# Tuning an antibody Fv against a PqqD family peptide chaperone

The target is an HPr-rel-A system PqqD family peptide chaperone from Oxalobacteraceae.

Target sequence: MSKPMIWHIISPLSLHMRVWGNEAVAYDALSGNTHLLSLAAAQVLAKIREAPAHAASLAQVLTDLAPGESIDESHAKLEAILAELAGIFLITPAAP

Starting Fv, numbered sequentially along each chain: VH: EVQLVESGGGLIQPGGSLRLSCVVSGFTSKKYFDSWIRQAPGKGLEWVSVIYDNGDTYYADSVKGRFTISRDSSQNTLYLQMNSLRAEDTAVYYCARESIFEAAWGQGTLVTVSS VL: DIQMTQSPSPLSASVGDRVTITCQASQDIYEFLNWYQQKPGKAPKLLIHDNDTLQAGVPSRFSGSGSGTDFTFTISSLQPEDIATYYCQQEYNHKATFGGGTKVEIK

A model of the two together, with the target as the first chain:
């Protein structure tokens, strides 16, 4: 199955983020939408904003946040986060 | 024209208490948080405390247990209750209100803790 | 706690010079870093939010870059009104830690 996806920010110049306690606020200037994100989702998004990334490197973000979790737990959590962020149009997958 | 005006600073002996106030006007964003930041004479900026729009509060370790941040019911007056003051608390105290797009600061009020 | 280390401090430069200030975080803070300007006797003013986003009304000669632990603030062509102390501030968590500041002077 060909799923070697690289995740990237749909509109990098339109994305603004601010930490908000134990969460973060993400604003998309193109849509005008503001989103409240969990810490984990915000750090995954921040990692993608640094550079487009494969799921493997994004899973490491979650492993670092919760070192007691199994690799399977981190990957499941990552899949949910990526679905959330894509569903609100902040990220999109692309083939290399 | 956002304005933040601090008041309540002054000279106090160690162990004393002061209550700082900050009146905010002209801020239109409904999603914001408020902070106190201090600057000892001739020194850099030090974060003191923050209160978020949901009421959650956080404090620097150096003031935890002695200082309390709060707002009035209108959310337009920010307070810092300072108890058990020490010489190290001597500083100009700034209030700030921040949204996703902006940060507005007051001009500061001086607190001097000295015998 | 996250510590922020700024350099140089102080810094002297001529009008028209490119000025570079660096800020190093004690841990990965991604791009959650702000830059403030404080002129003598005045309150600090936010110039750059979220690493590289200029505040409204801030001249384009100011810029920020970096990620992770290493960040750079640049004034592309120093002007006399830029005499100030500049602070970085991490915004990775609620504890908004500031760097020690860099005083910029005209020589």
């Amino acid at each position: 199955m060909s799923k070697p996806m690289i995740w990237h920010i749909i509109s990098p110049l339109s994305l603004h983020m601010r930490v908000w306690g134990n969460e973060a606020v993400a604003y998309d200037a193109l849509s005008g939408n503001t989103h409240l994100l969990s810490l984990a989702a915000a750090q995954v998004l921040a990692k993608i904003r640094e550079a487009p990334a494969h799921a493997a490197s994004l899973a490491q973000v979650l492993t670092d946040l919760a070192p007691g979790e199994s690799i399977d737990e981190s990957h499941a959590k990552l899949e949910a986060i990526l679905a959330e962020l894509a569903g609100i149009f902040l990220i999109t997958p692309a083939a290399p | 024209e956002v304005q933040l005006v601090e008041s309540g600073g002054g000279l106090i002996q160690p162990g004393g208490s002061l209550r700082l106030s900050c009146v905010v006007s002209g801020f239109t964003s409904k999603k914001y948080f408020d902070s106190w930041i201090r600057q000892a004479p001739g020194k850099g900026l030090e974060w003191v405390s923050v209160i978020y729009d949901n009421g959650d509060t956080y404090y620097a370790d150096s003031v935890k247990g002695r200082f309390t941040i709060s707002r009035d019911s209108s959310q337009n007056t920010l307070y810092l209750q300072m108890n058990s003051l020490r010489a190290e608390d001597t500083a100009v105290y700034y209030c700030a209100r921040e949204s996703i797009f902006e940060a507005a600061w007051g001009q500061g009020t001086l607190v001097t803790v000295s015998s | 706690d996250i510590q922020m280390t700024q350099s140089p401090s102080p810094l002297s430069a001529s009008v028209g010079d490119r000025v570079t200030i660096t800020c190093q975080a004690s841990q990965d803070i991604y791009e959650f870093l702000n830059w403030y300007q404080q002129k003598p006797g005045k309150a600090p003013k936010l110039l750059i939010h979220d690493n590289d986003t200029l505040q409204a009304g801030v001249p384009s000669r100011f810029s920020g870059s970096g990620s992770g632990t290493d960040f750079t603030f640049t004034i592309s062509s120093l002007q006399p009104e830029d005499i100030a102390t500049y602070y970085c501030q991490q915004e990775y968590n609620h504890k908004a830690t500031f760097g020690g500041g860099t005083k910029v002077e005209i020589k």

All structures and binding effects here are computed, not measured.

## H: Y to H at position 32, S to Q at 99; L: Y to F at 92

Does this variant bind more strongly or more weakly than the starting design?

Result: More strongly, as predicted. It becomes the reference, the best design so far.

On the heavy chain (H:), H:H32 grazes target W20 as tyrosine did, and H:Q99 keeps a backbone hydrogen bond to target R18. On the light chain (L:), L:F92 still packs against target Q43 but loses the hydroxyl and its hydrogen bond. These contacts don't explain the gain.

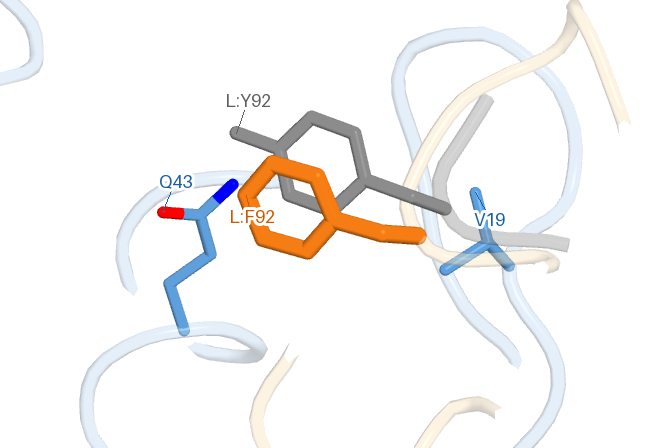
Y to F at L:92 near V19 and Q43, with the old side chain gray, the new one orange and target residues blue. These views use one predicted model apiece and draw its polar contacts as dashes; only those that persist from model to model count as bonds in the text.

## H: Y to R at position 52, F to L at 101; L: F to L at 32

Does this variant weaken or strengthen the association?

Result: It greatly weakens the predicted association.

Three aromatic rings go at once: H:Y52 from target W20 and G21, H:F101 from target Y27, and L:F32 from target M17, V19 and A46. No reliable pose emerges, and the blame can't be divided.

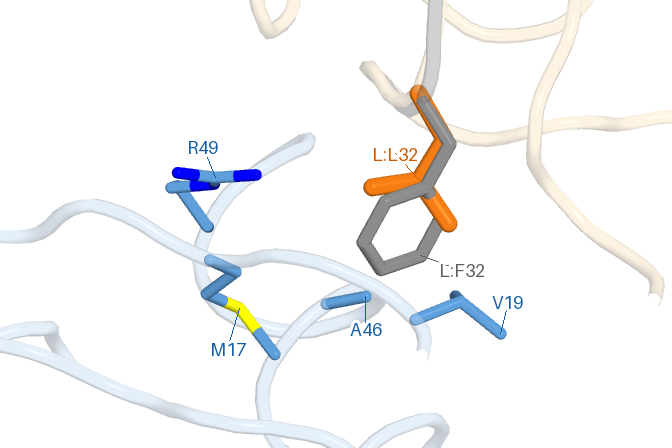
F to L at L:32, overlaid on the earlier pose, with target M17, V19, A46 and R49.

## H: E to D at position 98

Is this a gain-of-affinity swap?

Result: Yes, predicted affinity improves, making this the reference.

The shorter acid in CDR-H3 keeps its salt bridge to target R18 and now packs against it too, suggesting a snugger fit. Elsewhere, H:K31 gains a salt bridge to target E23, while H:D53 loses its hydrogen bond to target W20.

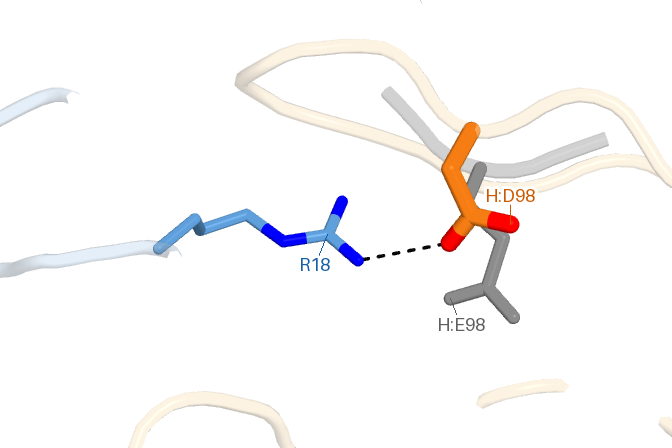
E to D at H:98 beside target R18.

## H: K to N at position 31

How does this swap affect binding?

Result: Negatively, by the prediction, so lysine stays.

In CDR-H1, lysine lies along target W20 and V25 and pairs with E23. Asparagine, short and neutral, only brushes W20. Both reach and charge probably matter.

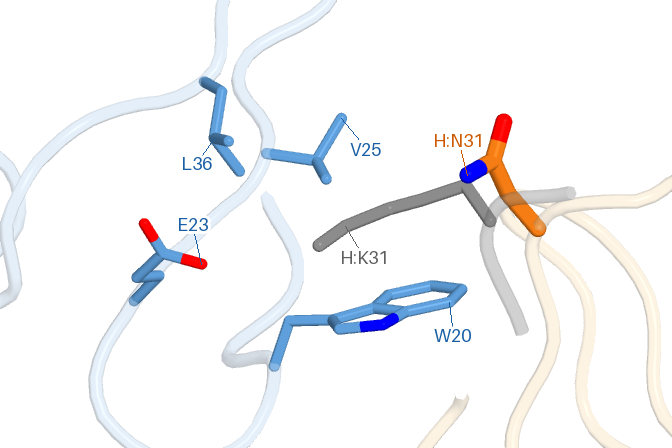
K to N at H:31 with target W20, E23, V25 and L36.

## H: Y to R at position 52

On its own, is this swap harmful or helpful to the complex?

Result: Very harmful in the model, and it is dropped.

The CDR-H2 tyrosine covers target W20 and G21 and hydrogen-bonds to the G21 backbone. Arginine yields no dependable pose, perhaps because a flexible, charged chain replaces a rigid ring poorly.

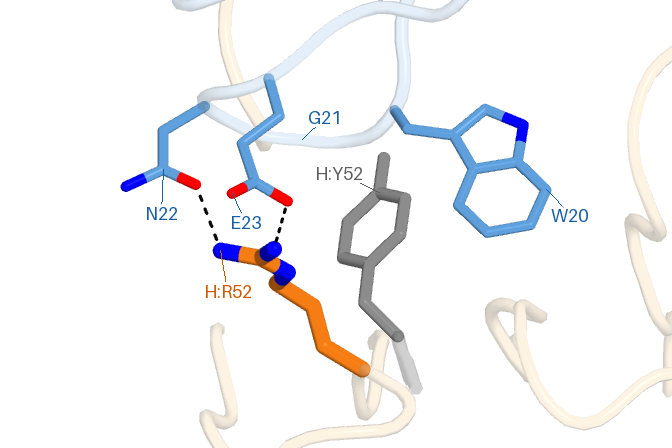
Y to R at H:52 with target W20, G21, N22 and E23.

## H: Y to E at position 52; L: D to S at 28, T to P at 53

Is this variant a stronger or weaker binder than the reference?

Result: A far weaker one, as predicted.

Removing L:D28 could ease repulsion from target E50. But the H:Y52 ring goes too, as does L:T53, which hydrogen-bonds to target H16. The pose becomes uncertain, and no single cause is isolated.

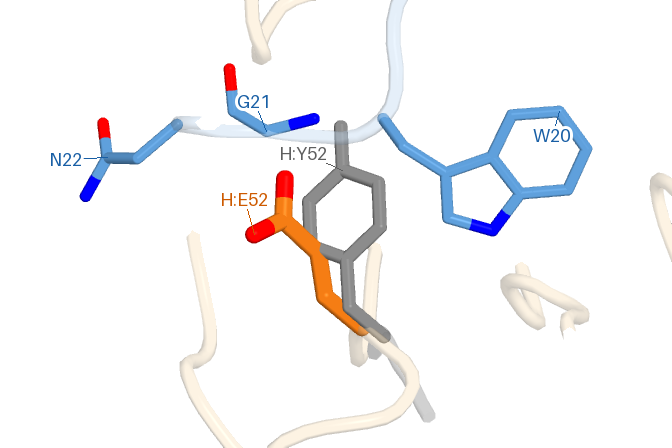
Y to E at H:52, overlaid on the earlier pose, with target W20, G21 and N22.

## L: A to G at position 96

Does this swap weaken or strengthen the association?

Result: Neither; predicted binding is about the same, and alanine stays.

This CDR-L3 position makes no lasting target contact with either residue, so the methyl group seems to matter little.

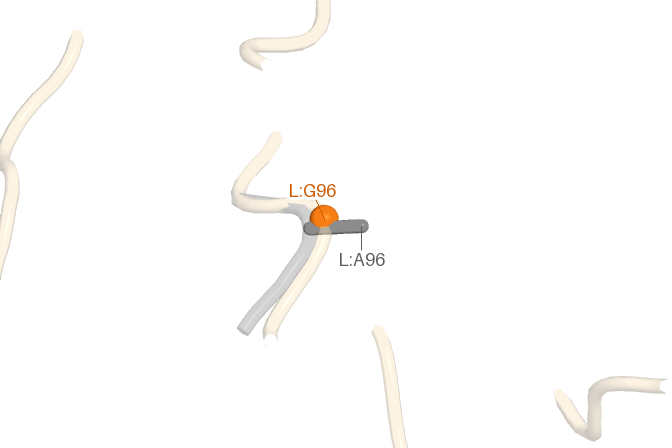
A to G at L:96, with no target residue close enough to draw.

## H: H to M at position 32

Does this swap gain affinity?

Result: No, predicted affinity falls sharply, and the swap is dropped.

Histidine only skims target W20, yet methionine leaves no trustworthy pose. Direct contacts don't explain this; a ring here may support the shape of CDR-H1.

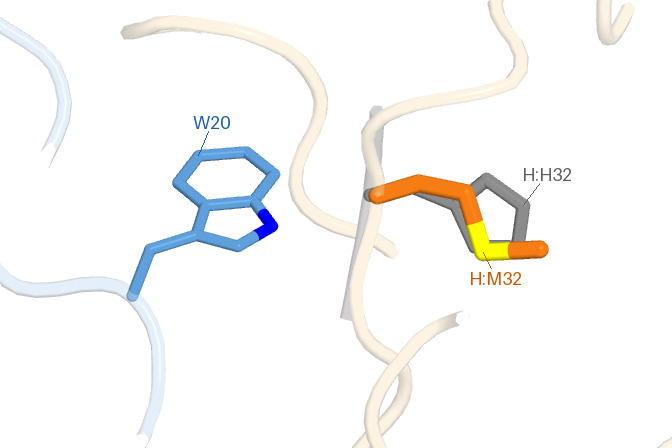
H to M at H:32 near target W20.

## L: D to N at position 50

What is the impact on binding?

Result: Negative, according to the model. Aspartate stays.

In CDR-L2, aspartate packs against target H16 and M17, hydrogen-bonds to the M17 backbone and forms a salt bridge with R49. Asparagine is similar in size but only grazes M17 and R49, suggesting that charge anchors these contacts.

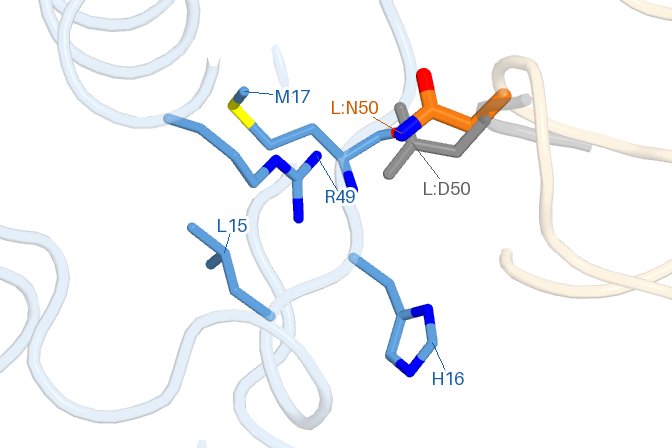
D to N at L:50 with target L15, H16, M17 and R49.

## H: D to L at position 53; L: F to L at 32, D to G at 50

Is this combination harmful or helpful?

Result: Severely harmful to the predicted complex.

H:D53 hardly meets target W20, but the light-chain swaps remove both the ring on target M17, V19 and A46 and the acid paired with target R49. Together, those losses could explain why no convincing pose remains.

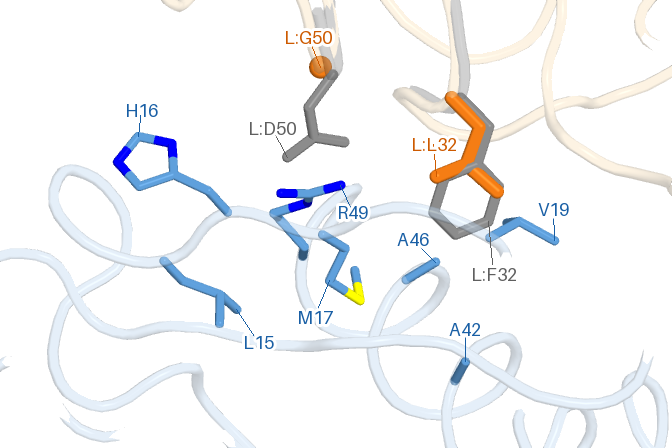
F to L at L:32 and D to G at L:50, overlaid on the earlier pose, with target residues including M17, V19, A46 and R49.

## H: Y to N at position 52

Is this variant a stronger binder or a weaker one?

Result: Much weaker in the prediction, so tyrosine stays.

Asparagine can hydrogen-bond but offers little surface to cover target W20 and G21, and the model cannot place the binder reliably. As with arginine, the missing ring is the likely cause.

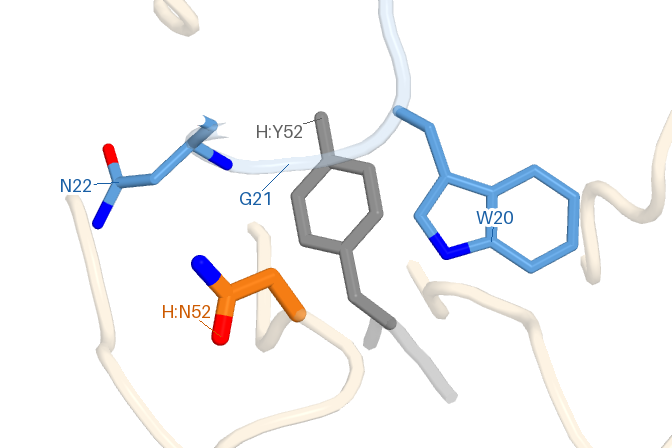
Y to N at H:52 with target W20, G21 and N22.

## H: H to F at position 32; L: Y to L at 30, N to L at 34, H to T at 49

Does this variant weaken or strengthen the association?

Result: It strengthens the predicted association and becomes the reference.

H:F32 gains a backbone hydrogen bond to target W20. L:L30 keeps target Q43 and A46 but releases K47 and E50, and K47 now pairs with L:D28. L:L34 newly brushes target R18, while framework residue L:T49 still packs on R18 but loses histidine's hydrogen bond to target Y27. No single swap can claim the gain.

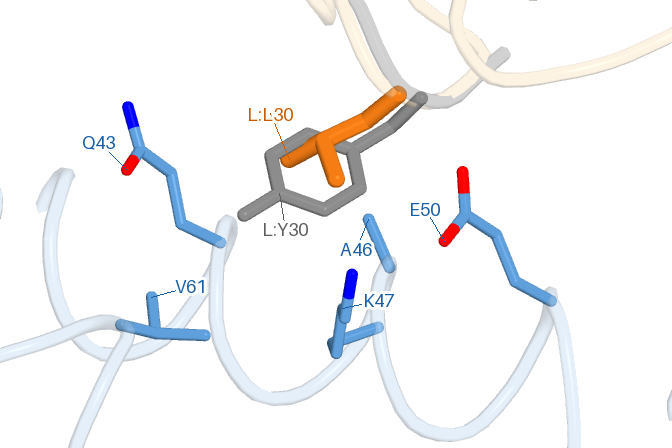
Y to L at L:30 with target Q43, A46, K47, E50 and V61.

## H: Y to W at position 52, F to L at 101; L: L to P at 30, T to S at 49

Do these swaps gain affinity?

Result: No, they reduce predicted affinity and are dropped.

H:W52 still covers target W20 and G21, consistent with a preference for rings, and H:L101 keeps target Y27 and adds H16. However, L:P30 leaves target Q43 and A46, and L:S49 leaves target R18. The salt bridges from H:K31 and L:D28 also vanish, so the cost may be spread widely.

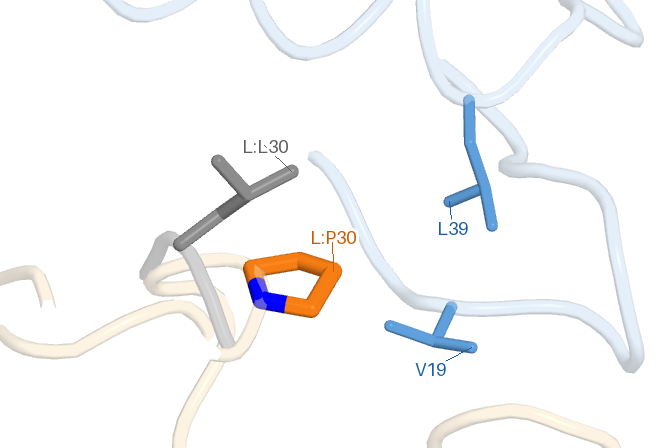
L to P at L:30, the old binder overlaid on the new pose, with target V19 and L39.

## L: D to P at position 28, L to Y at 30, E to Q at 91

How do these swaps affect binding?

Result: Very negatively in the model; the reference stands.

L:P28 gives up the salt bridge to target K47, while L:Y30 returns to K47 and E50 but loses Q43. L:Q91 trades its salt bridge with target R18 for a hydrogen bond and lets go of V19. Tyrosine served at L:30 earlier, so the lost acids are likelier causes.

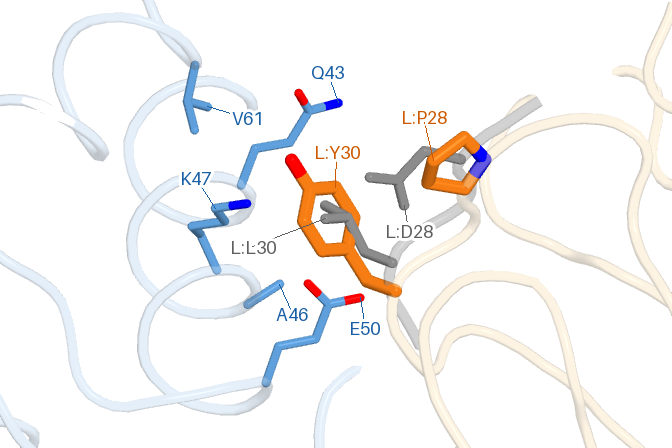
L to Y at L:30 and D to P at L:28 with target Q43, A46, K47, E50 and V61.

## H: F to Y at position 101; L: E to N at 31, F to Q at 92

Is this variant harmful or helpful to the complex?

Result: Predicted to be very harmful, it is set aside.

H:Y101 keeps target Y27 and adds H16. L:N31 replaces repulsion from target E50 with a side-chain hydrogen bond but forfeits the R49 salt bridge. L:Q92 moves from target Q43 to V19. With H:K31 also losing target E23, the binder seems to shift as a whole.

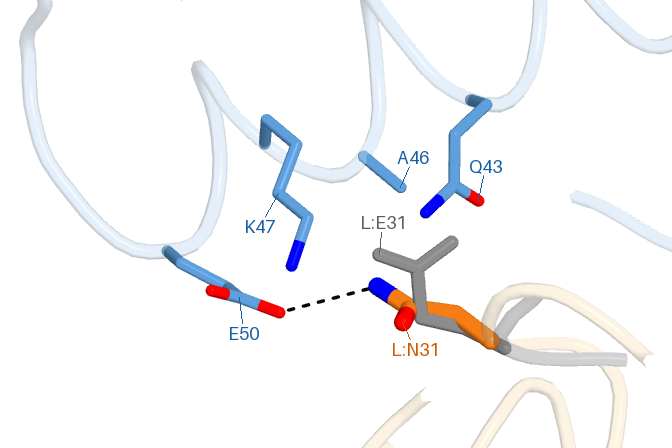
E to N at L:31, the old binder overlaid on the new pose, with target Q43, A46, K47 and E50.

## H: F to Y at position 32

Is this variant stronger or weaker than the reference?

Result: Neither; it is predicted to bind about equally, and phenylalanine stays.

Both residues hydrogen-bond to target W20 through their backbone, so the extra hydroxyl appears to add little.

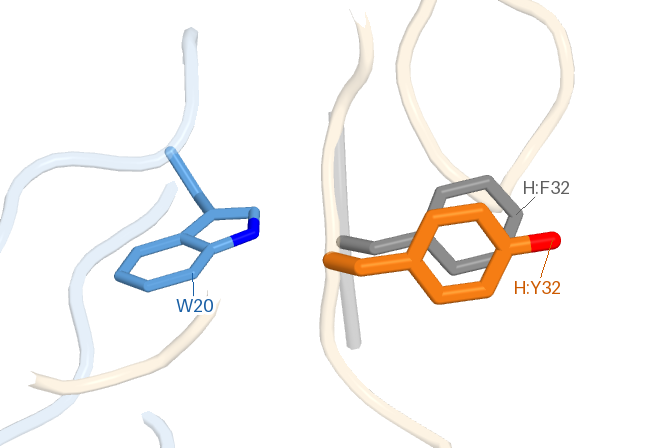
F to Y at H:32 near target W20.

## L: L to K at position 30, T to N at 53, H to I at 94

Does this variant weaken or strengthen the association?

Result: It weakens the predicted association and is dropped.

L:K30 keeps target A46 but loses Q43. Its charge might repel target K47, whose salt bridge with L:D28 disappears. L:N53 still packs against target H16, without threonine's hydrogen bond, and L:I94 touches target G21 as histidine did. The effects can't be separated.

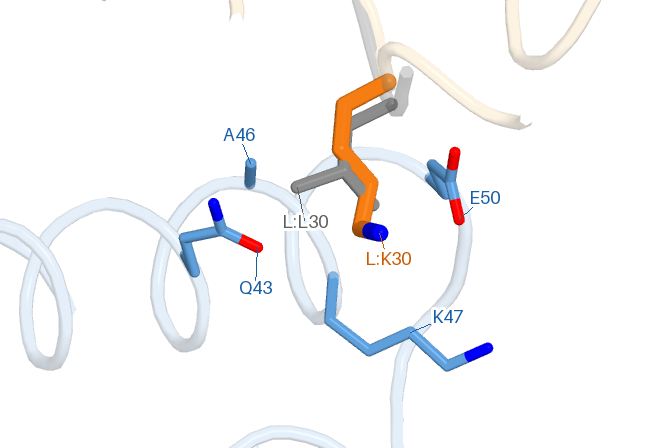
L to K at L:30 with target Q43, A46, K47 and E50.

## The final design

The best design carries H:F32, H:D98, H:Q99, L:L30, L:L34, L:T49 and L:F92. It is predicted to bind far better than the start, with a confidently modelled interface.

Final sequence: VH: EVQLVESGGGLIQPGGSLRLSCVVSGFTSKKFFDSWIRQAPGKGLEWVSVIYDNGDTYYADSVKGRFTISRDSSQNTLYLQMNSLRAEDTAVYYCARDQIFEAAWGQGTLVTVSS VL: DIQMTQSPSPLSASVGDRVTITCQASQDILEFLLWYQQKPGKAPKLLITDNDTLQAGVPSRFSGSGSGTDFTFTISSLQPEDIATYYCQQEFNHKATFGGGTKVEIK

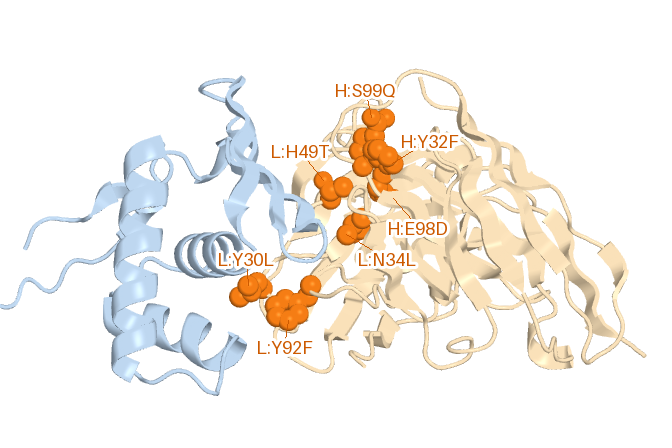
The final complex, target pale blue and binder pale orange, with side chains changed from the start as orange spheres.

## What this target wants

The predictions favor acids facing the target's arginines: H:D98 (preferred over glutamate) and L:E91 at R18, and L:D50 and L:E31 at R49. H:K31 supplies a long, positive partner for target E23.

They also favor rings: H:Y52 over target W20 and G21, and phenylalanine or tyrosine at H:32. With evidence only from combined swaps, they support L:F32 on target M17, V19 and A46, L:L30 on target Q43 and A46, and L:D28 beside target K47.

The changes to avoid, by these predictions, are removing the ring at H:52 or H:32 and neutralizing the charged anchors, even with a similarly sized amide.